# Tuning a nanobody against a putative pterin-4-alpha-carbinolamine dehydratase

The target, a putative bacterial pterin-4-alpha-carbinolamine dehydratase: MTIQPASDQHLQAFLNSHPHWTVHNQKLHGQWVFENFVQAFAFMTAVALTAEAANHHPDWSNQYQRVTIDLTTHEAGGITQRDFELAEQIDRIVDHFQQGK

The starting nanobody, numbered sequentially along its chain: QVQLQESGGGLVQAGGSLRLSCAASGSISSNDFFGWYRQAPGKEREFVAAIIGPVLKVYADSVKGRFTISRDNAKNTVYLQMNSLKPEDTAVYYCAVLVLGAPGKSYWGQGTQVTVSS

This is the structural model for those sequences.
């Protein structure tokens, strides 16, 4: 089964309901600043475990307390449902560090 | 499906100590995210501490150096040792587990009251 890029309609619906994500260079883009470096690293550790379980991995970087994440599906040439699903899991992980949601 | 039960809360004088326990039942991976959170009256729930896997421990700045999280995988139990308690630590303390993966799920305990008197 060949995975397809999300339609513009589905992408816009996702962005409207997930305000921490934007689109940069045809990828979902998010950035977070944590209270301290160990929290940023713990966040990245949780994301890494989630990504490995899904067999879908982010492009990302870390500078001290800041984490930047870009998501795309390379074999589809764009953003897919797999990126939306990982983005939702990342949002849940962030909520555990910020406001305990 | 995971169920969590906190215990160890109570009334303690400032400067005292308490140890909270969170016993988990159900299927839990040693790589899951266990966290402690607290909510004081009129405030939003806030992060206190977490342990990810066997070694990665993380704390809010407000409790660093006073609180210690630990985990006993044989008992599926996570602990929060709270030392040098202050009145500002008064809150309901919740444990949670975040099952990492797709789809990931968070499970929450019912909470245990910690009251620190002056």
């Amino acid at each position: 089964m060949t995975i397809q890029p999300a339609s513009d309609q589905h992408l816009q619906a996702f962005l409207n309901s997930h305000p921490h994500w934007t689109v940069h260079n045809q990828k979902l883009h998010g950035q977070w600043v944590f209270e301290n470096f160990v929290q940023a690293f713990a966040f990245m550790t949780a994301v890494a475990l989630t990504a490995e379980a899904a067999n879908h991995h982010p492009d990302w970087s870390n500078q001290y307390q800041r984490v930047t994440i870009d998501l795309t599906t390379h074999e589809a040439g764009g953003i897919t449902q797999r990126d939306f699903e990982l983005a939702e899991q990342i949002d849940r992980i962030v909520d555990h560090f910020q406001q305990g949601k | 499906q995971v169920q969590l039960q906190e215990s160890g809360g109570g009334l303690v004088q400032a400067g005292g100590s308490l140890r909270l326990s969170c016993a988990a039942s159900g299927s839990i991976s040693s790589n899951d995210f266990f966290g402690w959170y607290r909510q004081a009256p009129g405030k939003e729930r806030e992060f206190v501490a977490a342990i990810i896997g066997p070694v990665l421990k993380v704390y809010a700045d407000s409790v660093k150096g006073r609180f210690t999280i630990s985990r006993d995988n044989a008992k599926n139990t996570v602990y929060l040792q709270m030392n040098s308690l202050k009145p500002e630590d008064t809150a309901v303390y919740y444990c949670a587990v975040l099952v990492l993966g797709a789809p990931g799920k968070s499970y929450w305990g019912q909470g245990t009251q910690v009251t620190v008197s002056s």

All structures and binding outcomes here are computed predictions, with no affinity measurements behind them.

## Step 1: Y59A and L100I

With Y59A in CDR2 and L100I in CDR3, predicted affinity fell. The binder's L100 had rested against target residues A46, L49 and I93, whereas isoleucine, which branches closer to the backbone, reached only L49. A59 kept a backbone hydrogen bond to the target's N36 but lost the one to Q39. Either loss could have been responsible, and the starting design stayed.

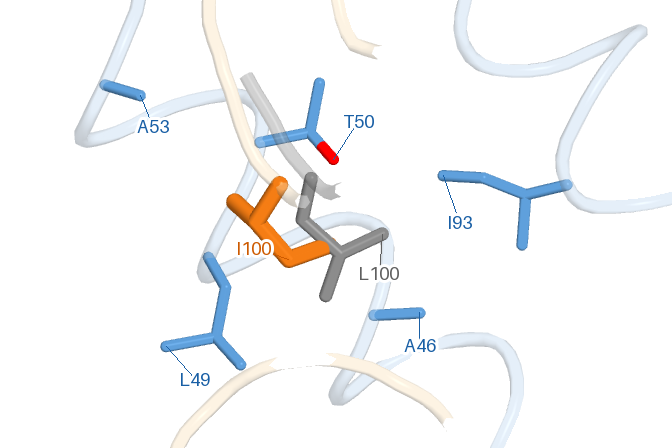
L100I near target residues A46, L49 and I93, with the old side chain in gray, the new one in orange and the target's residues in blue. Each close-up shows one of several predicted models, with close polar atoms joined by dashes; only those that persist from model to model count as bonds in the text.

## Step 2: F33Y

F33Y, in CDR1, was predicted to diminish binding sharply. The phenylalanine had lain against the target's H96 and F97, but the variant could not be placed reliably on the target. Tyrosine adds only a hydroxyl, which suggests that this spot lacked either the room or a partner for a polar group.

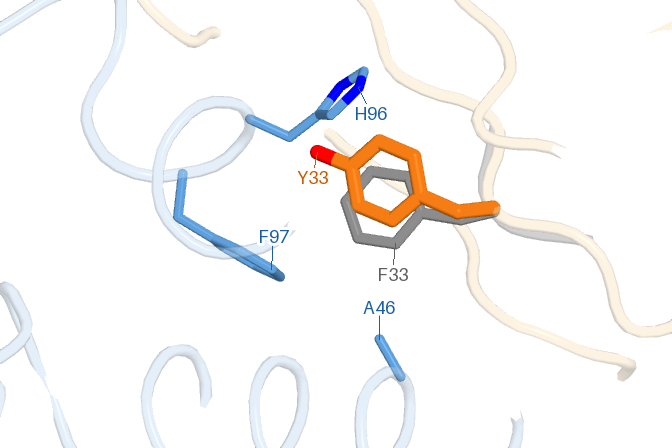
F33Y beside target residues A46, H96 and F97.

## Step 3: L98Y and P103T

The CDR3 substitutions L98Y and P103T made the nanobody much less likely to bind, by the model. L98 had sat against the target's I93 and H96, while P103 only grazed Q89. No dependable pose emerged. A bulky ring may have crowded the leucine's site, though losing proline could also have loosened the loop.

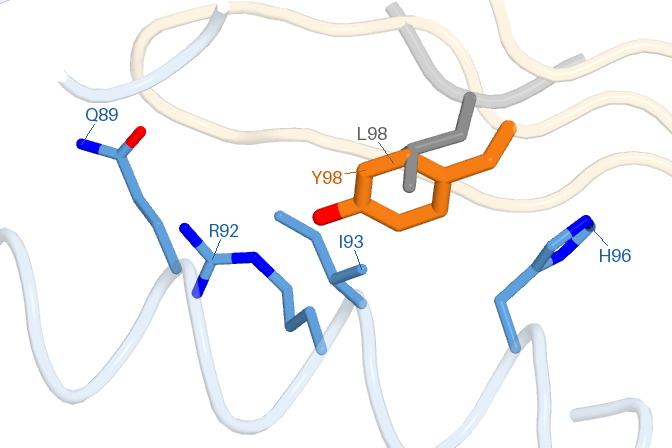
L98Y with target residues Q89, R92, I93 and H96.

## Step 4: L56D

L56D, in CDR2, sent predicted affinity steeply down. Leucine had covered the target's F41, A42 and T45, a largely nonpolar stretch of helix, and with aspartate the binding mode became uncertain. Burying a carboxylate there would probably strip away its water without offering a positive charge in return.

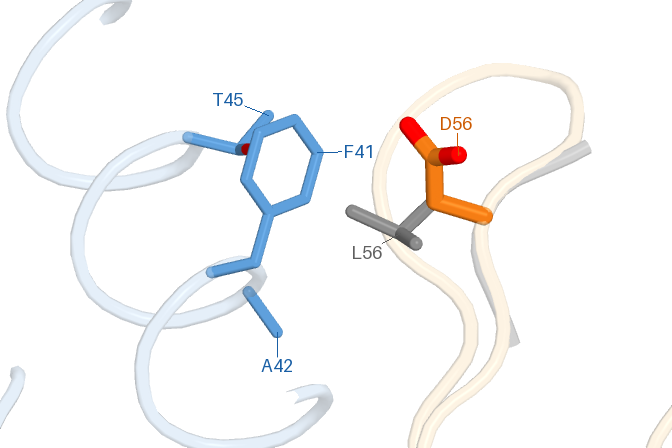
L56D, laid onto the earlier design's pose, near target residues F41, A42 and T45.

## Step 5: N31S and G104R

Combining N31S in CDR1 with G104R in CDR3 lowered predicted affinity. N31 had brushed the target's L49, and serine made no lasting contact. Where glycine had skimmed Q89 and R92 of the target, arginine leaned on R92 and hydrogen-bonded to it through the backbone. Meanwhile, framework residues Y37, R45 and W108 lost touch with the target's G100. Placing two positive charges together may have been costly, but neither substitution was tested alone.

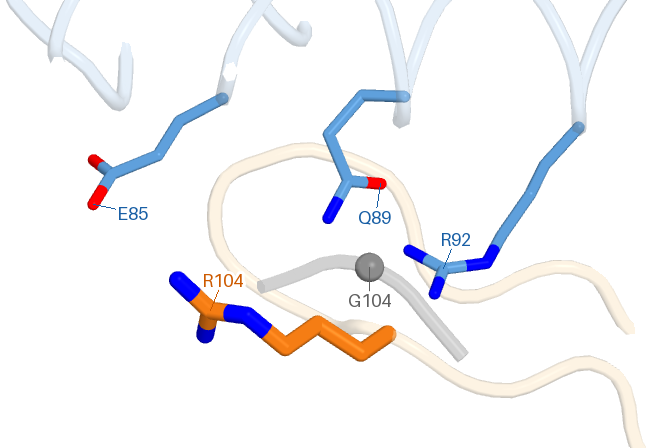
G104R near target residues E85, Q89 and R92.

## Step 6: Y59F and A96S

Y59F in CDR2 and A96S at the base of CDR3 were together predicted to diminish binding greatly, leaving no trustworthy pose. The binder's Y59 had bonded to the target's N36 and Q39 through its backbone, which phenylalanine shares, and A96 had hardly met the target's H96. These contacts did not explain so large a drop.

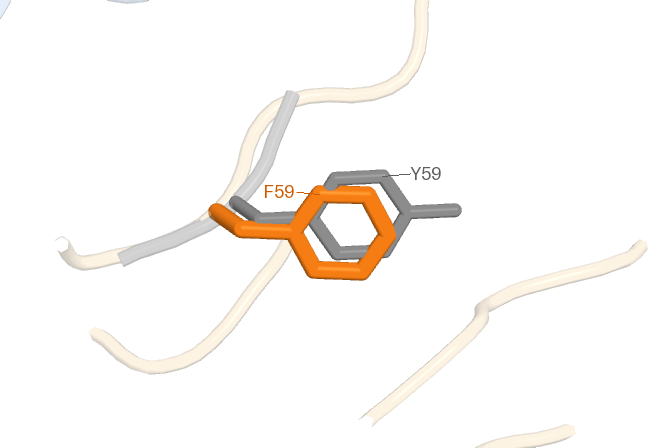
Y59F, with no target residue close enough to be drawn.

## Step 7: S106D

S106D, in CDR3, raised predicted affinity. Serine had hydrogen-bonded to the target's H96. Aspartate kept that bond, settled against both H96 and R92, and formed a salt bridge with R92. The charge pairing apparently outweighed losses in the framework, where Y37 gave up its bond to the backbone of H96, and both Y37 and R45 slipped off the target's G100. This variant became the best design so far.

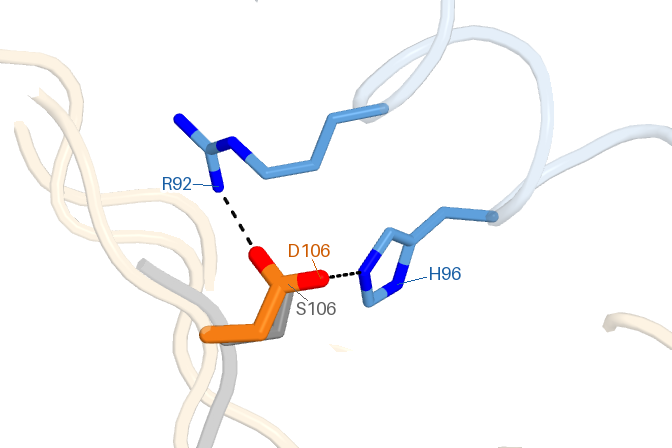
S106D with target residues R92 and H96.

## Step 8: V58A and G101T

Adding V58A in CDR2 and G101T in CDR3 was predicted to boost binding. Alanine stayed against the target's V38 and Q39 but no longer reached A42, and the binder's I52 gained contact with T45. Threonine, like the glycine before it, only skirted the target's T50, A53 and Q89, now with R92 as well. A smaller residue at 58 may have let CDR2 settle, or threonine may have steadied CDR3. Both were carried forward with S106D as the best design so far.

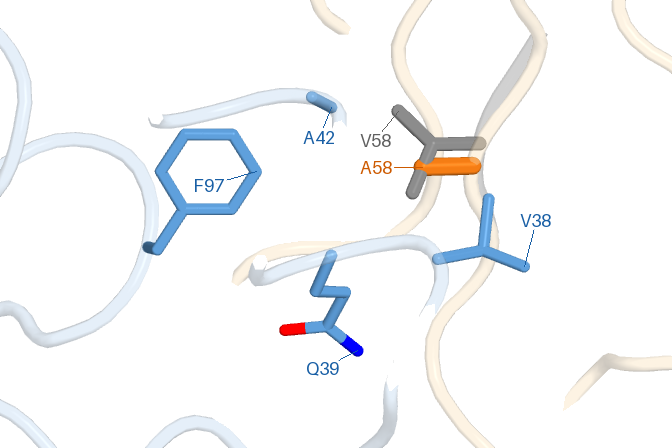
V58A near target residues V38, Q39, A42 and F97.

## Step 9: I52V and L56V

The CDR2 pair I52V and L56V left predicted affinity about level. Position 52 shifted from the target's A42 and T45 to T45 and A46, while V56 retained the leucine's contacts with F41, A42 and T45. Smaller nonpolar side chains seemed able to cover this helix, but with no clear gain, neither was kept.

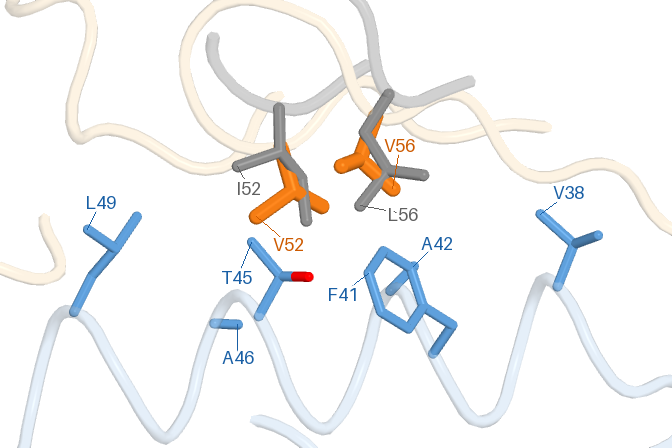
L56V and I52V near target residues F41, A42, T45 and A46.

## Step 10: P103N

After P103N in CDR3, the nanobody was about as likely to bind, by the model. Asparagine, like proline, only grazed the target's Q89. Nearby, the binder's G104 gained a backbone hydrogen bond to R92 and A102 lost contact with A53. The proline ring appeared dispensable here, although the best design so far retained it.

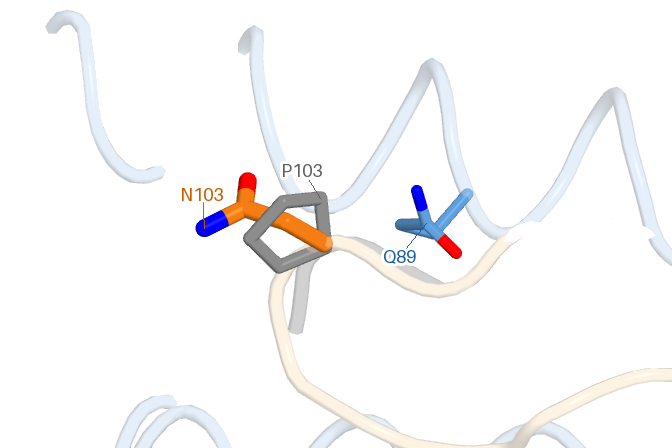
P103N beside target residue Q89.

## Step 11: V99I

V99I, also in CDR3, made little difference to predicted affinity and was set aside. Both residues hydrogen-bonded to the target's R92 through the backbone, so the extra carbon probably had little to do. Small rearrangements seemed to cancel out: the binder's L100 gained a backbone bond to T50, for example, while A102 left A53 and A54.

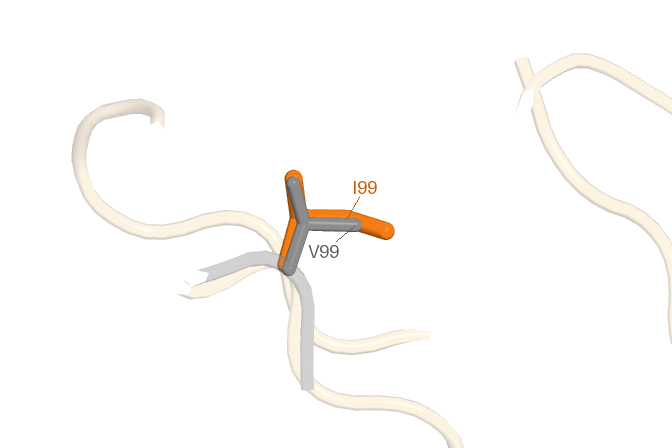
V99I, with no target residue near enough to appear.

## Step 12: I52L and D106E

With I52L in CDR2 and D106E in CDR3, predicted affinity plunged and the complex had no reliable pose. I52 had sat on the target's A42 and T45, and D106 had engaged R92 and H96. Both substitutions preserved chemistry while changing shape. The longer acid may have overshot its partners, or leucine may have fitted poorly against the helix, and this step could not separate the two.

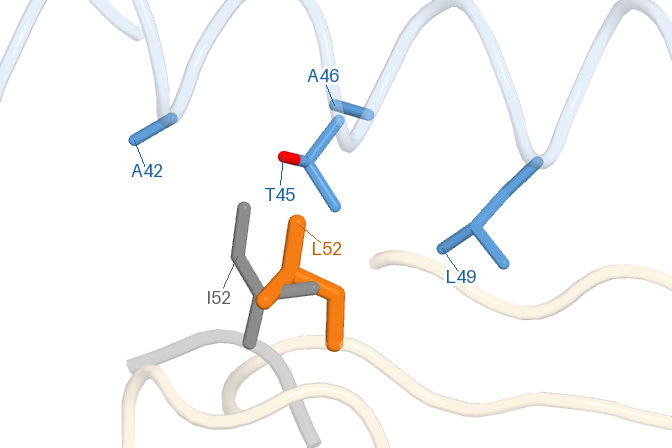
I52L near target residues A42, T45, A46 and L49.

## Step 13: L56V

On its own, L56V in CDR2 was predicted to neither boost nor diminish binding appreciably, so leucine stayed. Valine held on to the target's F41 and A42 but fell short of T45. Set beside L56D, this suggested that nonpolar character mattered more here than the leucine's full length.

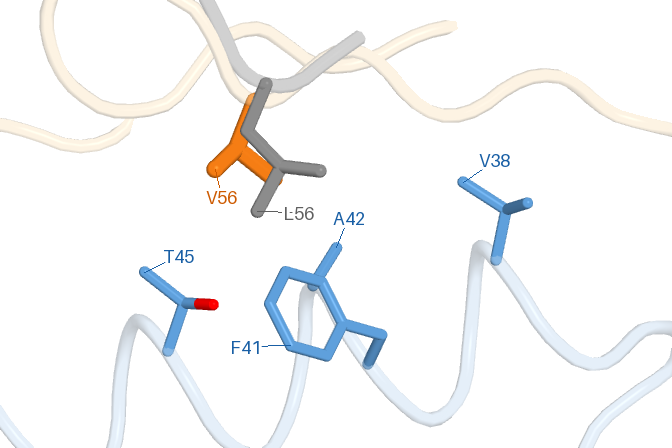
L56V with target residues V38, F41, A42 and T45.

## Step 14: G104F

G104F, in CDR3, left predicted affinity essentially where it had been. Glycine had made a backbone hydrogen bond to the target's Q89. Phenylalanine bonded through its backbone to R92 instead and spread across T50, A53 and Q89, but the binder's A102 lost A53 and A54. The ring seemed to trade one set of contacts for another, and it was not adopted.

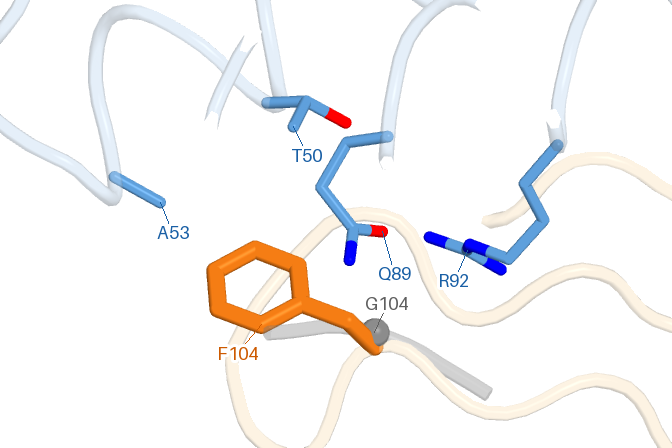
G104F among target residues T50, A53, Q89 and R92.

## Step 15: L100A

L100A, in CDR3, made the nanobody less likely to bind, by the model. Alanine touched the target's L49 but could not reach A46 or I93, and the binder's V99 lost its backbone bond to R92. Isoleucine had given up the same nonpolar contacts in step 1, which suggested that leucine's reach across this patch helped anchor the loop.

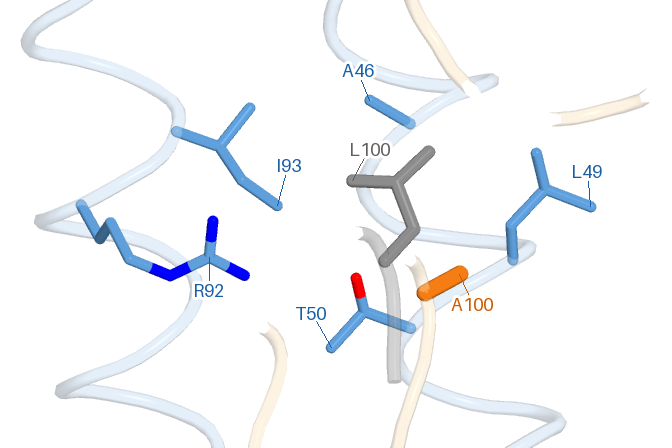
L100A near target residues A46, L49 and I93.

## Step 16: L98R and A102P

Predicted affinity fell a long way with L98R and A102P in CDR3. Arginine kept the leucine's contact with the target's I93 and hydrogen-bonded to Q89, but abandoned H96. Proline stayed on A53 and lost A54. The binder's L100 also came away from A46 and I93, and V99 lost its bond to R92. A positive charge near the target's R92, a stiffer backbone, or both may have displaced the loop.

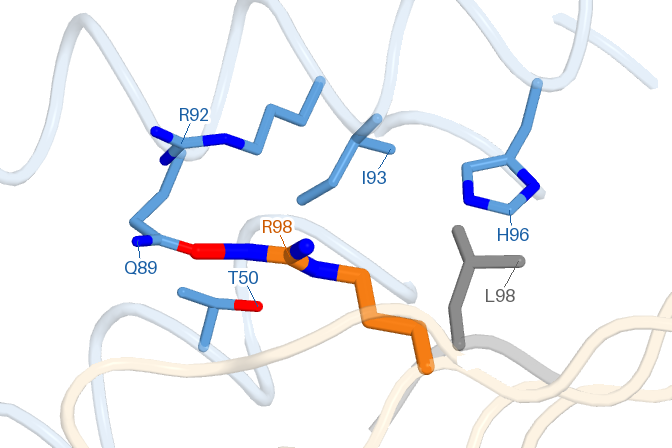
L98R with target residues Q89, R92, I93 and H96.

## Step 17: L56V and V99L

Pairing L56V in CDR2 with V99L in CDR3 barely moved predicted affinity, and the best design so far stood. V56 again covered the target's F41 and A42 without T45. The backbone hydrogen bond from position 99 switched from R92 to Q89, while the binder's G104 lost its own bond to Q89. Both substituted positions appeared to tolerate modest changes in nonpolar size.

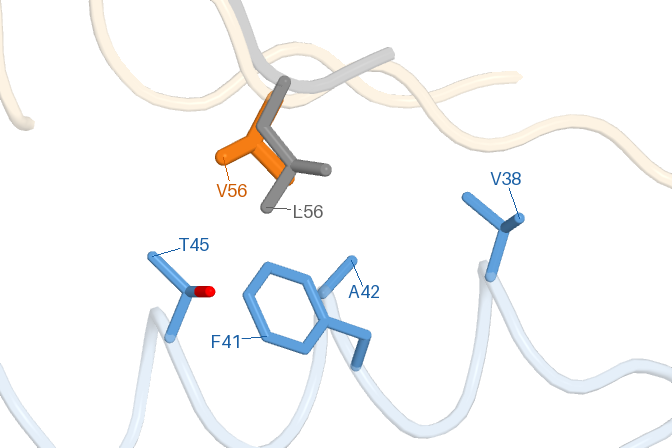
L56V beside target residues F41, A42 and T45.

## Step 18: F33L

F33L, in CDR1, was predicted to diminish binding. In the best design so far, phenylalanine spanned the target's A46 and F97, whereas leucine reached only F97. The framework's W108 also lost contact with H96. Together with F33Y, this pointed to a site suited to a full aromatic ring with no polar tip.

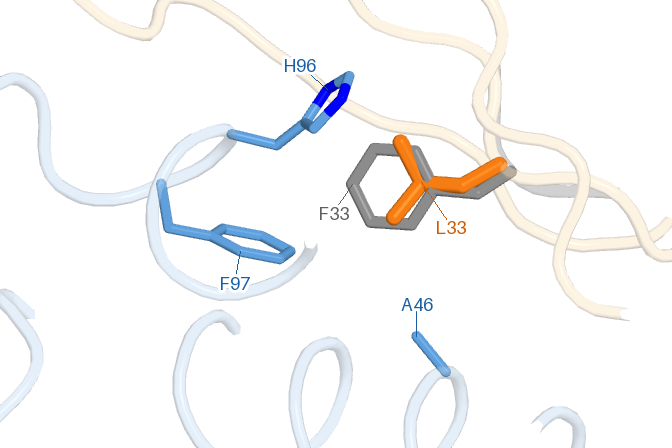
F33L near target residues A46, H96 and F97.

## What this target wants from a binder

The best design overall came from step 8. It carried V58A, G101T and S106D, had a confidently modelled interface, and was predicted to bind far better than the starting nanobody.

Its sequence: QVQLQESGGGLVQAGGSLRLSCAASGSISSNDFFGWYRQAPGKEREFVAAIIGPVLKAYADSVKGRFTISRDNAKNTVYLQMNSLKPEDTAVYYCAVLVLTAPGKDYWGQGTQVTVSS

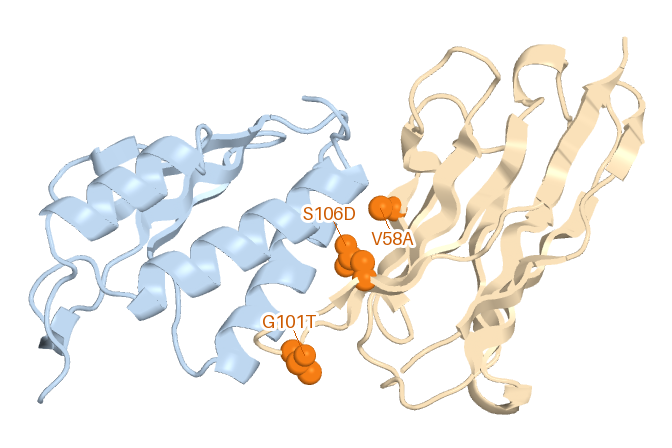
The final complex, with the target in pale blue, the binder in pale orange and the side chains that differ from the start as orange spheres.

The predictions favor nonpolar side chains fitted closely to the target's helices. On the binder, that means phenylalanine at 33 against A46 and F97, and leucine at 100 across A46, L49 and I93. Leucine at 98, against I93 and H96, also looks worth keeping, though it was replaced only in paired substitutions. Along the target's F41, A42 and T45, position 56 accepts leucine or valine, and 52 accepts isoleucine or valine.

The clearest polar preference is for aspartate at binder position 106, pairing with the target's R92 and hydrogen-bonding to H96. Alanine at 58 and threonine at 101 are favored as a pair. Around these, the binder's Y37 and W108 meet H96, F47 meets Q39 and F97, and Y59 and D61 bond to the region from E35 to Q39. Positions 99, 103 and 104 allow some variation, with no predicted gain.

The predictions argue against an acid at 56, tyrosine or leucine at 33, and shortening the leucine at 100. Bulky or positive residues at 98, arginine at 104, leucine at 52, glutamate at 106 and replacements for Y59 also call for caution, although each was tested only alongside another substitution.